# Fitting an antibody to the acidic face of an acyl carrier protein

One glutamate projects from a helix of the target, and four residues of the starting antibody gather around it. Beside it lie a hydrophobic patch and loops bearing more negative charge. The target is an acyl carrier protein from Flavobacteriaceae, and the binder is an antibody Fv. Every structure and binding outcome here is predicted by computation rather than measured.

The target sequence: MKEQLIAIVKEALELENENVSLTDHLSSYESWDSLGRLSLMALIDESFDIQLSDEEFNSFETIEDLHKALVAKKQ

The starting antibody: VH: QVQLQQSGTELVMPGASVKMSCKASGYLFTLTTMHWVKQRPGQGLEWIGSIKPRNGATSHNEKFKGKATLTVDESSSTAYMQLSSLTSEDSAVYFCSRMTFRYRSLAYWGQGTSVTVSS VL: DIVLTQSPAILSVSPGERVSFSCRASQNVGKGLHWYQQRTNESPRLIIKYASILQSGIPSRFSGSGSGTDFTLSINSVESEDIADYYCQQSFTTLLTFGGGTKLELK

Numbering runs sequentially along each chain. Antibody residues are marked heavy or light, while unmarked ones, like that central glutamate, E11, belong to the target.

## The rim of the site

Is the interaction likely to be reinforced by Y to P at heavy position 108? No, it is likely left as is. This CDR-H3 tyrosine hydrogen-bonds to E16, whereas proline makes no lasting contact. The bond seems dispensable here, but with nothing gained, the tyrosine stays.

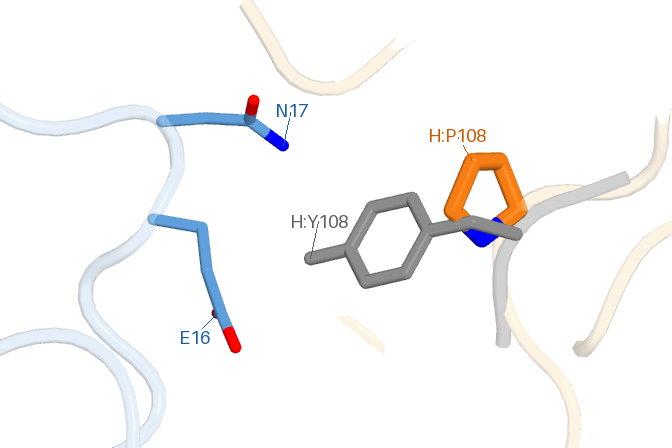
Y to P at heavy position 108, with the old side chain gray, the new one orange, and target E16 and N17 blue. Dashes in these pictures mark polar contacts in a single prediction; a bond that most other predictions lack is treated as absent in the text.

Is a design with L to S at heavy position 31, R to G at 54 and Y to L at 108 an improvement? No, it is predicted to be a large step backward. Heavy L31 in CDR-H1 normally rests against I8 and E11, and heavy R54 in CDR-H2 forms a salt bridge with E46. The variant cannot be placed reliably on the target. Since position 108 tolerates proline, suspicion falls on the other two changes.

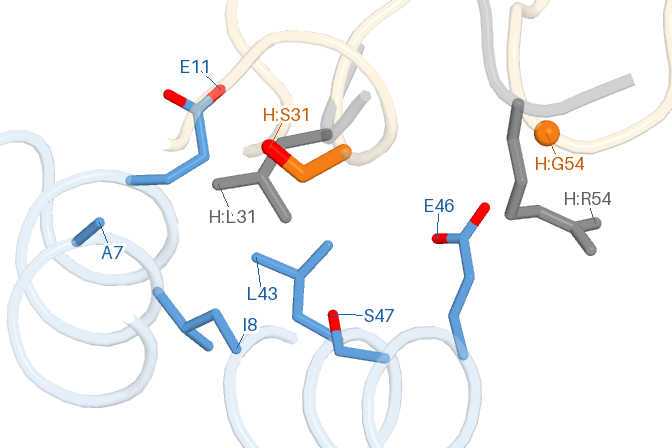
L to S at heavy position 31 and R to G at 54, with target I8, E11 and E46.

## The CDR-H3 loop

Are R to S at heavy position 54, F to M at 101 and R to N at 102 expected to increase affinity? No, a large decrease is expected. Heavy F101 covers E11, S39, A42 and L43, while the two arginines pair with E46 and D33. No convincing binding arrangement emerges without them. Removing two positive charges opposite an acidic surface is a plausible cause.

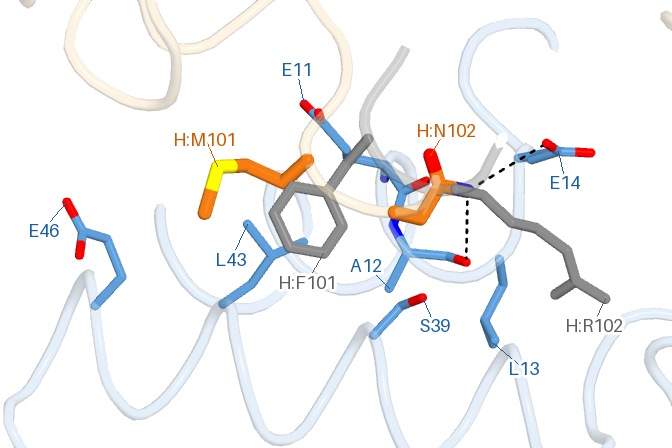
R to N at heavy position 102 and F to M at 101, with target E11, E14, S39 and L43.

Briefly, what do F to H at heavy position 101 and A to K at 107 do for binding? They are predicted to improve it. Histidine keeps the backbone hydrogen bond to E11, lets go of A42 and adds a hydrogen bond to S39, which a phenyl ring cannot offer. Lysine replaces an uninvolved alanine and takes over the E16 salt bridge from heavy R98. Either change could be responsible, and both carry forward.

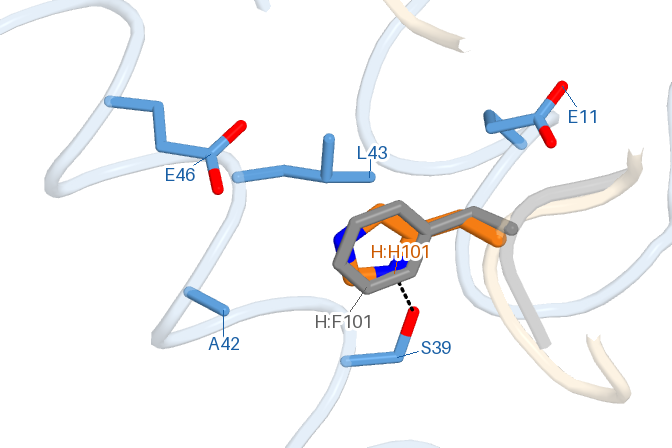
F to H at heavy position 101, with target E11, S39, A42 and L43.

Is S to T at heavy position 105 likely to reinforce the interaction? No, it probably makes little difference. Neither side chain holds a contact with the target, so the extra methyl has no obvious job. Serine stays.

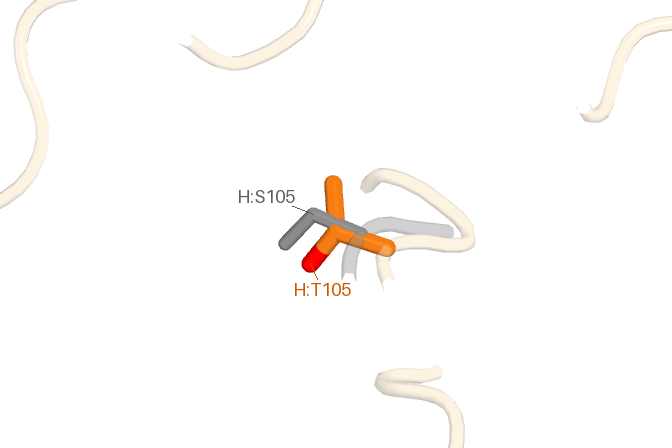
S to T at heavy position 105, with no target residue near enough to draw.

## The helical face and its neighbouring loops

Does a design with L to Y at heavy position 31 and R to L at 54 improve on the best design so far? No, it is a large predicted setback. Tyrosine leaves the leucine's seat on A7, I8 and E11 to hydrogen-bond with Q4 and touch S47. Heavy L54 lies against E46, which the arginine by now only grazes. Vacating that seat may be costly, as may putting a nonpolar group beside an acid.

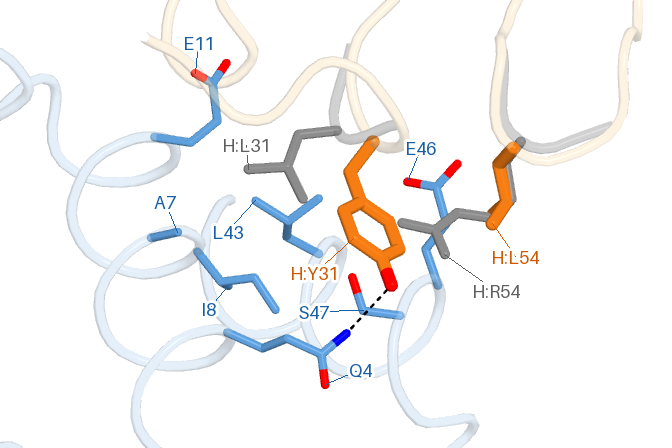
L to Y at heavy position 31 and R to L at 54, with target Q4, I8, E46 and S47.

Should we expect higher affinity from K to H at heavy position 52, R to H at 98 and R to K at 102? Yes, an increase is expected. Heavy K102 preserves the arginine's salt bridge with D33 and hydrogen bond to the S31 backbone, but now lies along G36 and S39 as well as L35. Heavy H98 holds E11 by a hydrogen bond in place of a salt bridge, and position 52 only brushes E46 either way. All three carry forward, their separate contributions unresolved.

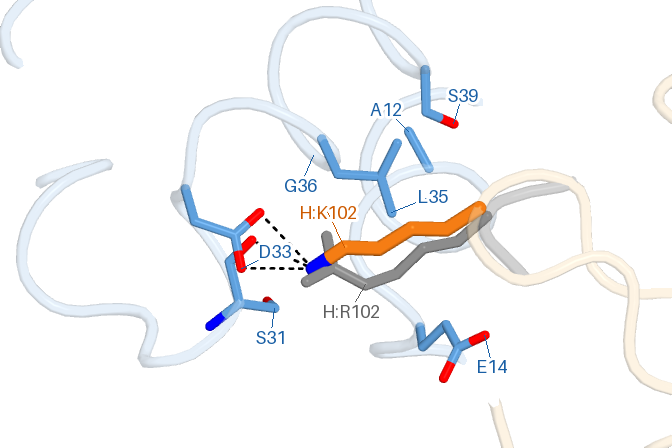
R to K at heavy position 102, with target S31, D33, L35, G36 and S39.

In short, how do L to R at heavy position 31, H to L at 98 and Y to R at 103 affect binding? They severely impair it in the prediction, leaving no trustworthy placement. The old side chains cover I8 and L43, hydrogen-bond to E11, and lean on E14 and L35, respectively. Even on an acidic target, extra positive charge apparently cannot replace those contacts.

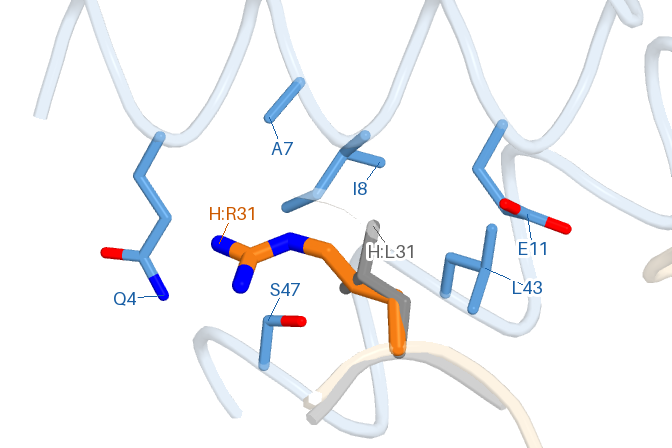
L to R at heavy position 31, laid onto the earlier design's pose, with target A7, I8, E11 and L43.

Is the interaction likely to be strengthened by L to V at heavy position 31 and T to S at 100? No, it is likely undermined. Valine still touches E11 and L43 but loses I8. Serine keeps the threonine's hydrogen bond to E14 but no longer nestles against it. Each side chain is one carbon smaller, and a new salt bridge from heavy K107 to E14 seems not to offset the looser fit.

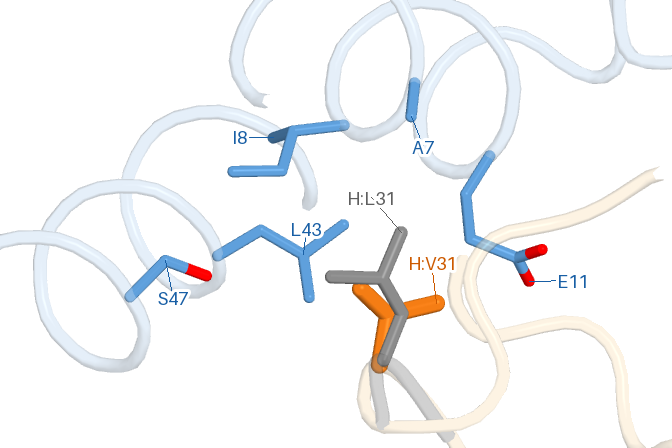
L to V at heavy position 31, with target I8, E11 and L43.

Is a design with H to K at heavy position 52, H to F at 101 and K to R at 102 an improvement? No, restoring these starting residues is modelled as a large step backward. Phenylalanine gives up the S39 hydrogen bond, arginine shifts off G36 and S39, and heavy K52 makes no stable contact. This suggests that heavy H101, heavy K102 or both suit the surface around S39 better.

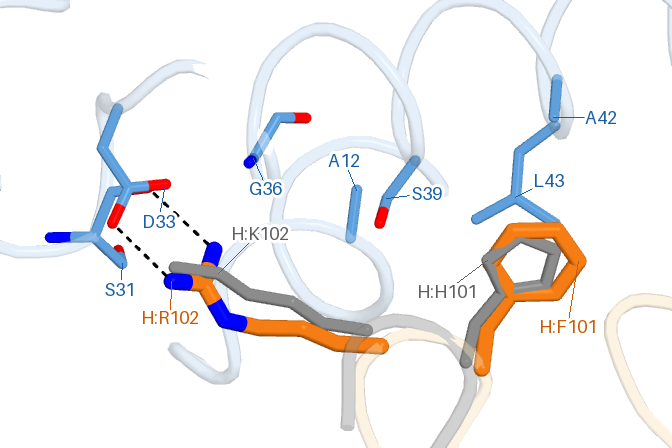
K to R at heavy position 102 and H to F at 101, with target D33, G36, S39 and L43.

## The glutamates E11 and E14

Is H to R at heavy position 98 expected to increase affinity? Yes, a gain is expected, and arginine is kept. The hydrogen bond to E11 becomes a salt bridge again, and a reliably charged side chain probably suits that carboxylate better than a mostly neutral histidine. The earlier gain that included heavy H98 therefore probably comes from position 52 or 102.

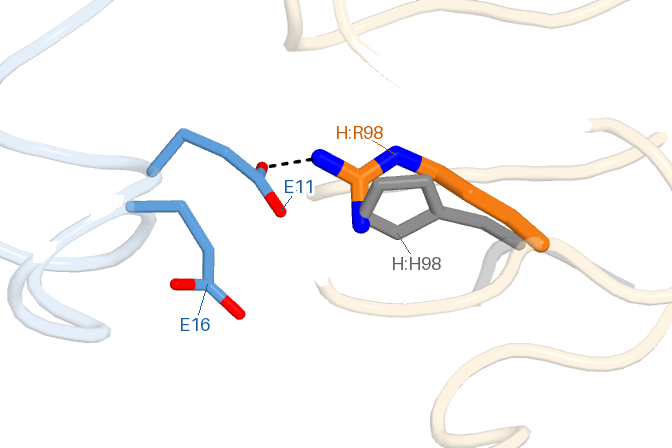
H to R at heavy position 98, with target E11 and E16.

Briefly, what about G to N at light position 30 and K to R at 49? They improve predicted binding, and both are kept. Light position 30 stays off the target, while the framework residue at 49 forms a salt bridge with E14 before and after. Elsewhere, heavy R54 gains a hydrogen bond to S47 and heavy K102 loses touch with S39. Arginine's broader charged group may hold E14 better, but the contacts do not settle the cause.

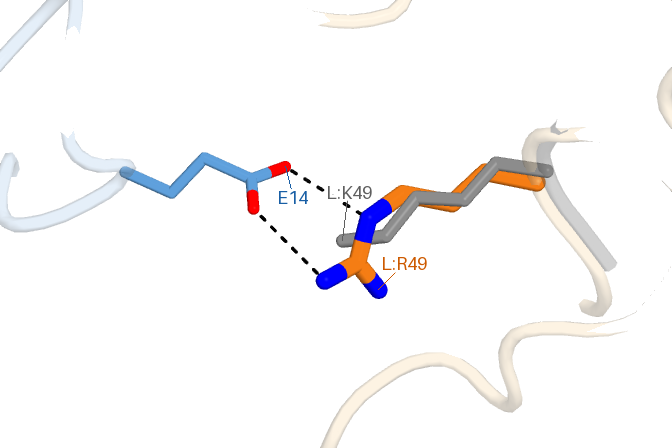
K to R at light position 49, with target E14.

## The patch around L43

Is H to V at heavy position 101 likely to reinforce the interaction? No, it likely weakens it. Valine retains the backbone bond to E11 and contact with L43, but loses S39 altogether, and CDR-H1 sheds contacts with A7 and E11. Like phenylalanine, valine has no polar group to offer S39, which supports a role for that hydrogen bond.

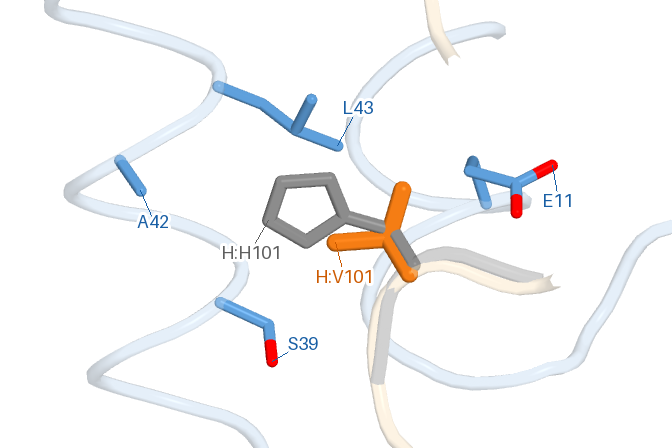
H to V at heavy position 101, with target E11, S39 and L43.

Does L to F at heavy position 31 improve on the best design so far? No, it falls far behind in the prediction. The ring keeps A7, I8 and E11 and even adds L43, so its own contacts do not explain the drop. Heavy T32 loses E11 and heavy R54 loses its bond to S47, so the extra bulk may unsettle the surrounding fit.

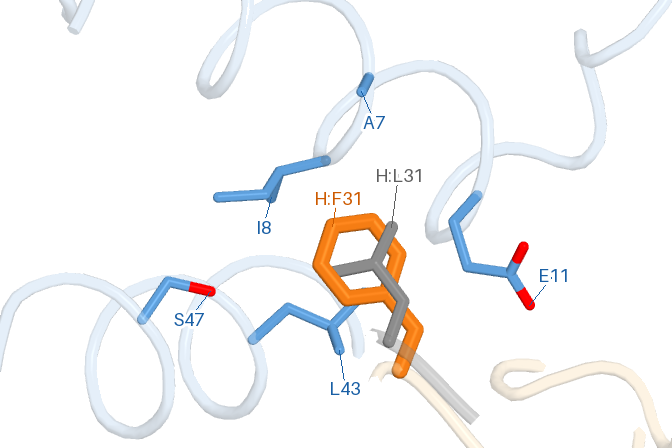
L to F at heavy position 31, with target A7, I8, E11 and L43.

## The acidic loop

Are Y to F at heavy position 103 and K to E at 107 expected to raise affinity? No, a steep decrease is expected. Phenylalanine touches E14 and L35 just as tyrosine does. Glutamate, however, forfeits the lysine's salt bridge with E16 and brings a negative charge close to E14. Heavy Y108 also loses E16, although heavy R98 picks it up. The charge reversal is the likelier culprit, though it is not tested alone.

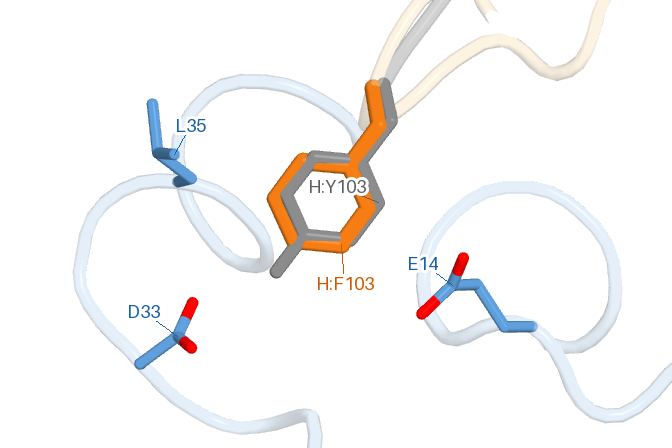
Y to F at heavy position 103, with target E14, D33 and L35.

## The whole interface

The best design overall has K to H at heavy position 52, F to H at 101, R to K at 102 and A to K at 107, plus G to N at light position 30 and K to R at 49. Its interface is confidently modelled, and its predicted binding is far better than that of the starting antibody.

Its sequence: VH: QVQLQQSGTELVMPGASVKMSCKASGYLFTLTTMHWVKQRPGQGLEWIGSIHPRNGATSHNEKFKGKATLTVDESSSTAYMQLSSLTSEDSAVYFCSRMTHKYRSLKYWGQGTSVTVSS VL: DIVLTQSPAILSVSPGERVSFSCRASQNVNKGLHWYQQRTNESPRLIIRYASILQSGIPSRFSGSGSGTDFTLSINSVESEDIADYYCQQSFTTLLTFGGGTKLELK

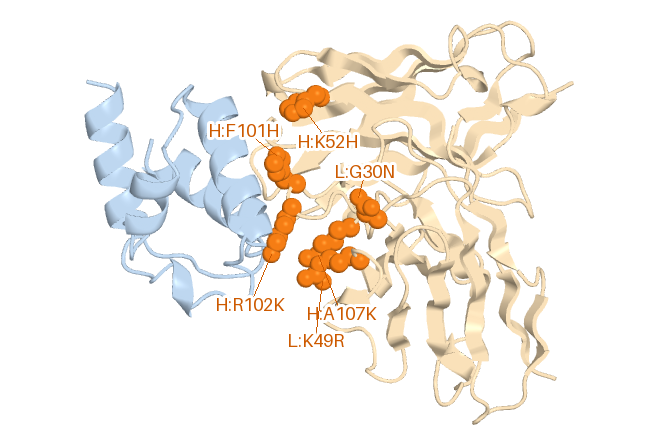
The final complex, with the target pale blue, the antibody pale orange and side chains that differ from the start as orange spheres.

The predictions favor positive charges placed directly against the target's acids: heavy R98 at E11, heavy K102 at D33, heavy K107 at E16 and light R49 at E14. Of these, only heavy R98 is tested on its own.

They also favor a close fit on the helical face. Heavy position 101 does best with histidine, a polar ring that can touch L43 while hydrogen-bonding to S39. Heavy position 31 appears to want a medium-sized aliphatic side chain against I8, since every design that replaces its leucine fares worse, although only phenylalanine is tried alone. An aromatic ring at heavy position 103 covers E14 and L35, while heavy positions 105 and 108 tolerate the single changes tried.

The predictions argue against placing an acid near E14 and E16, stripping away paired positive charges, or trading the leucine at heavy position 31 for something smaller, bulkier or charged.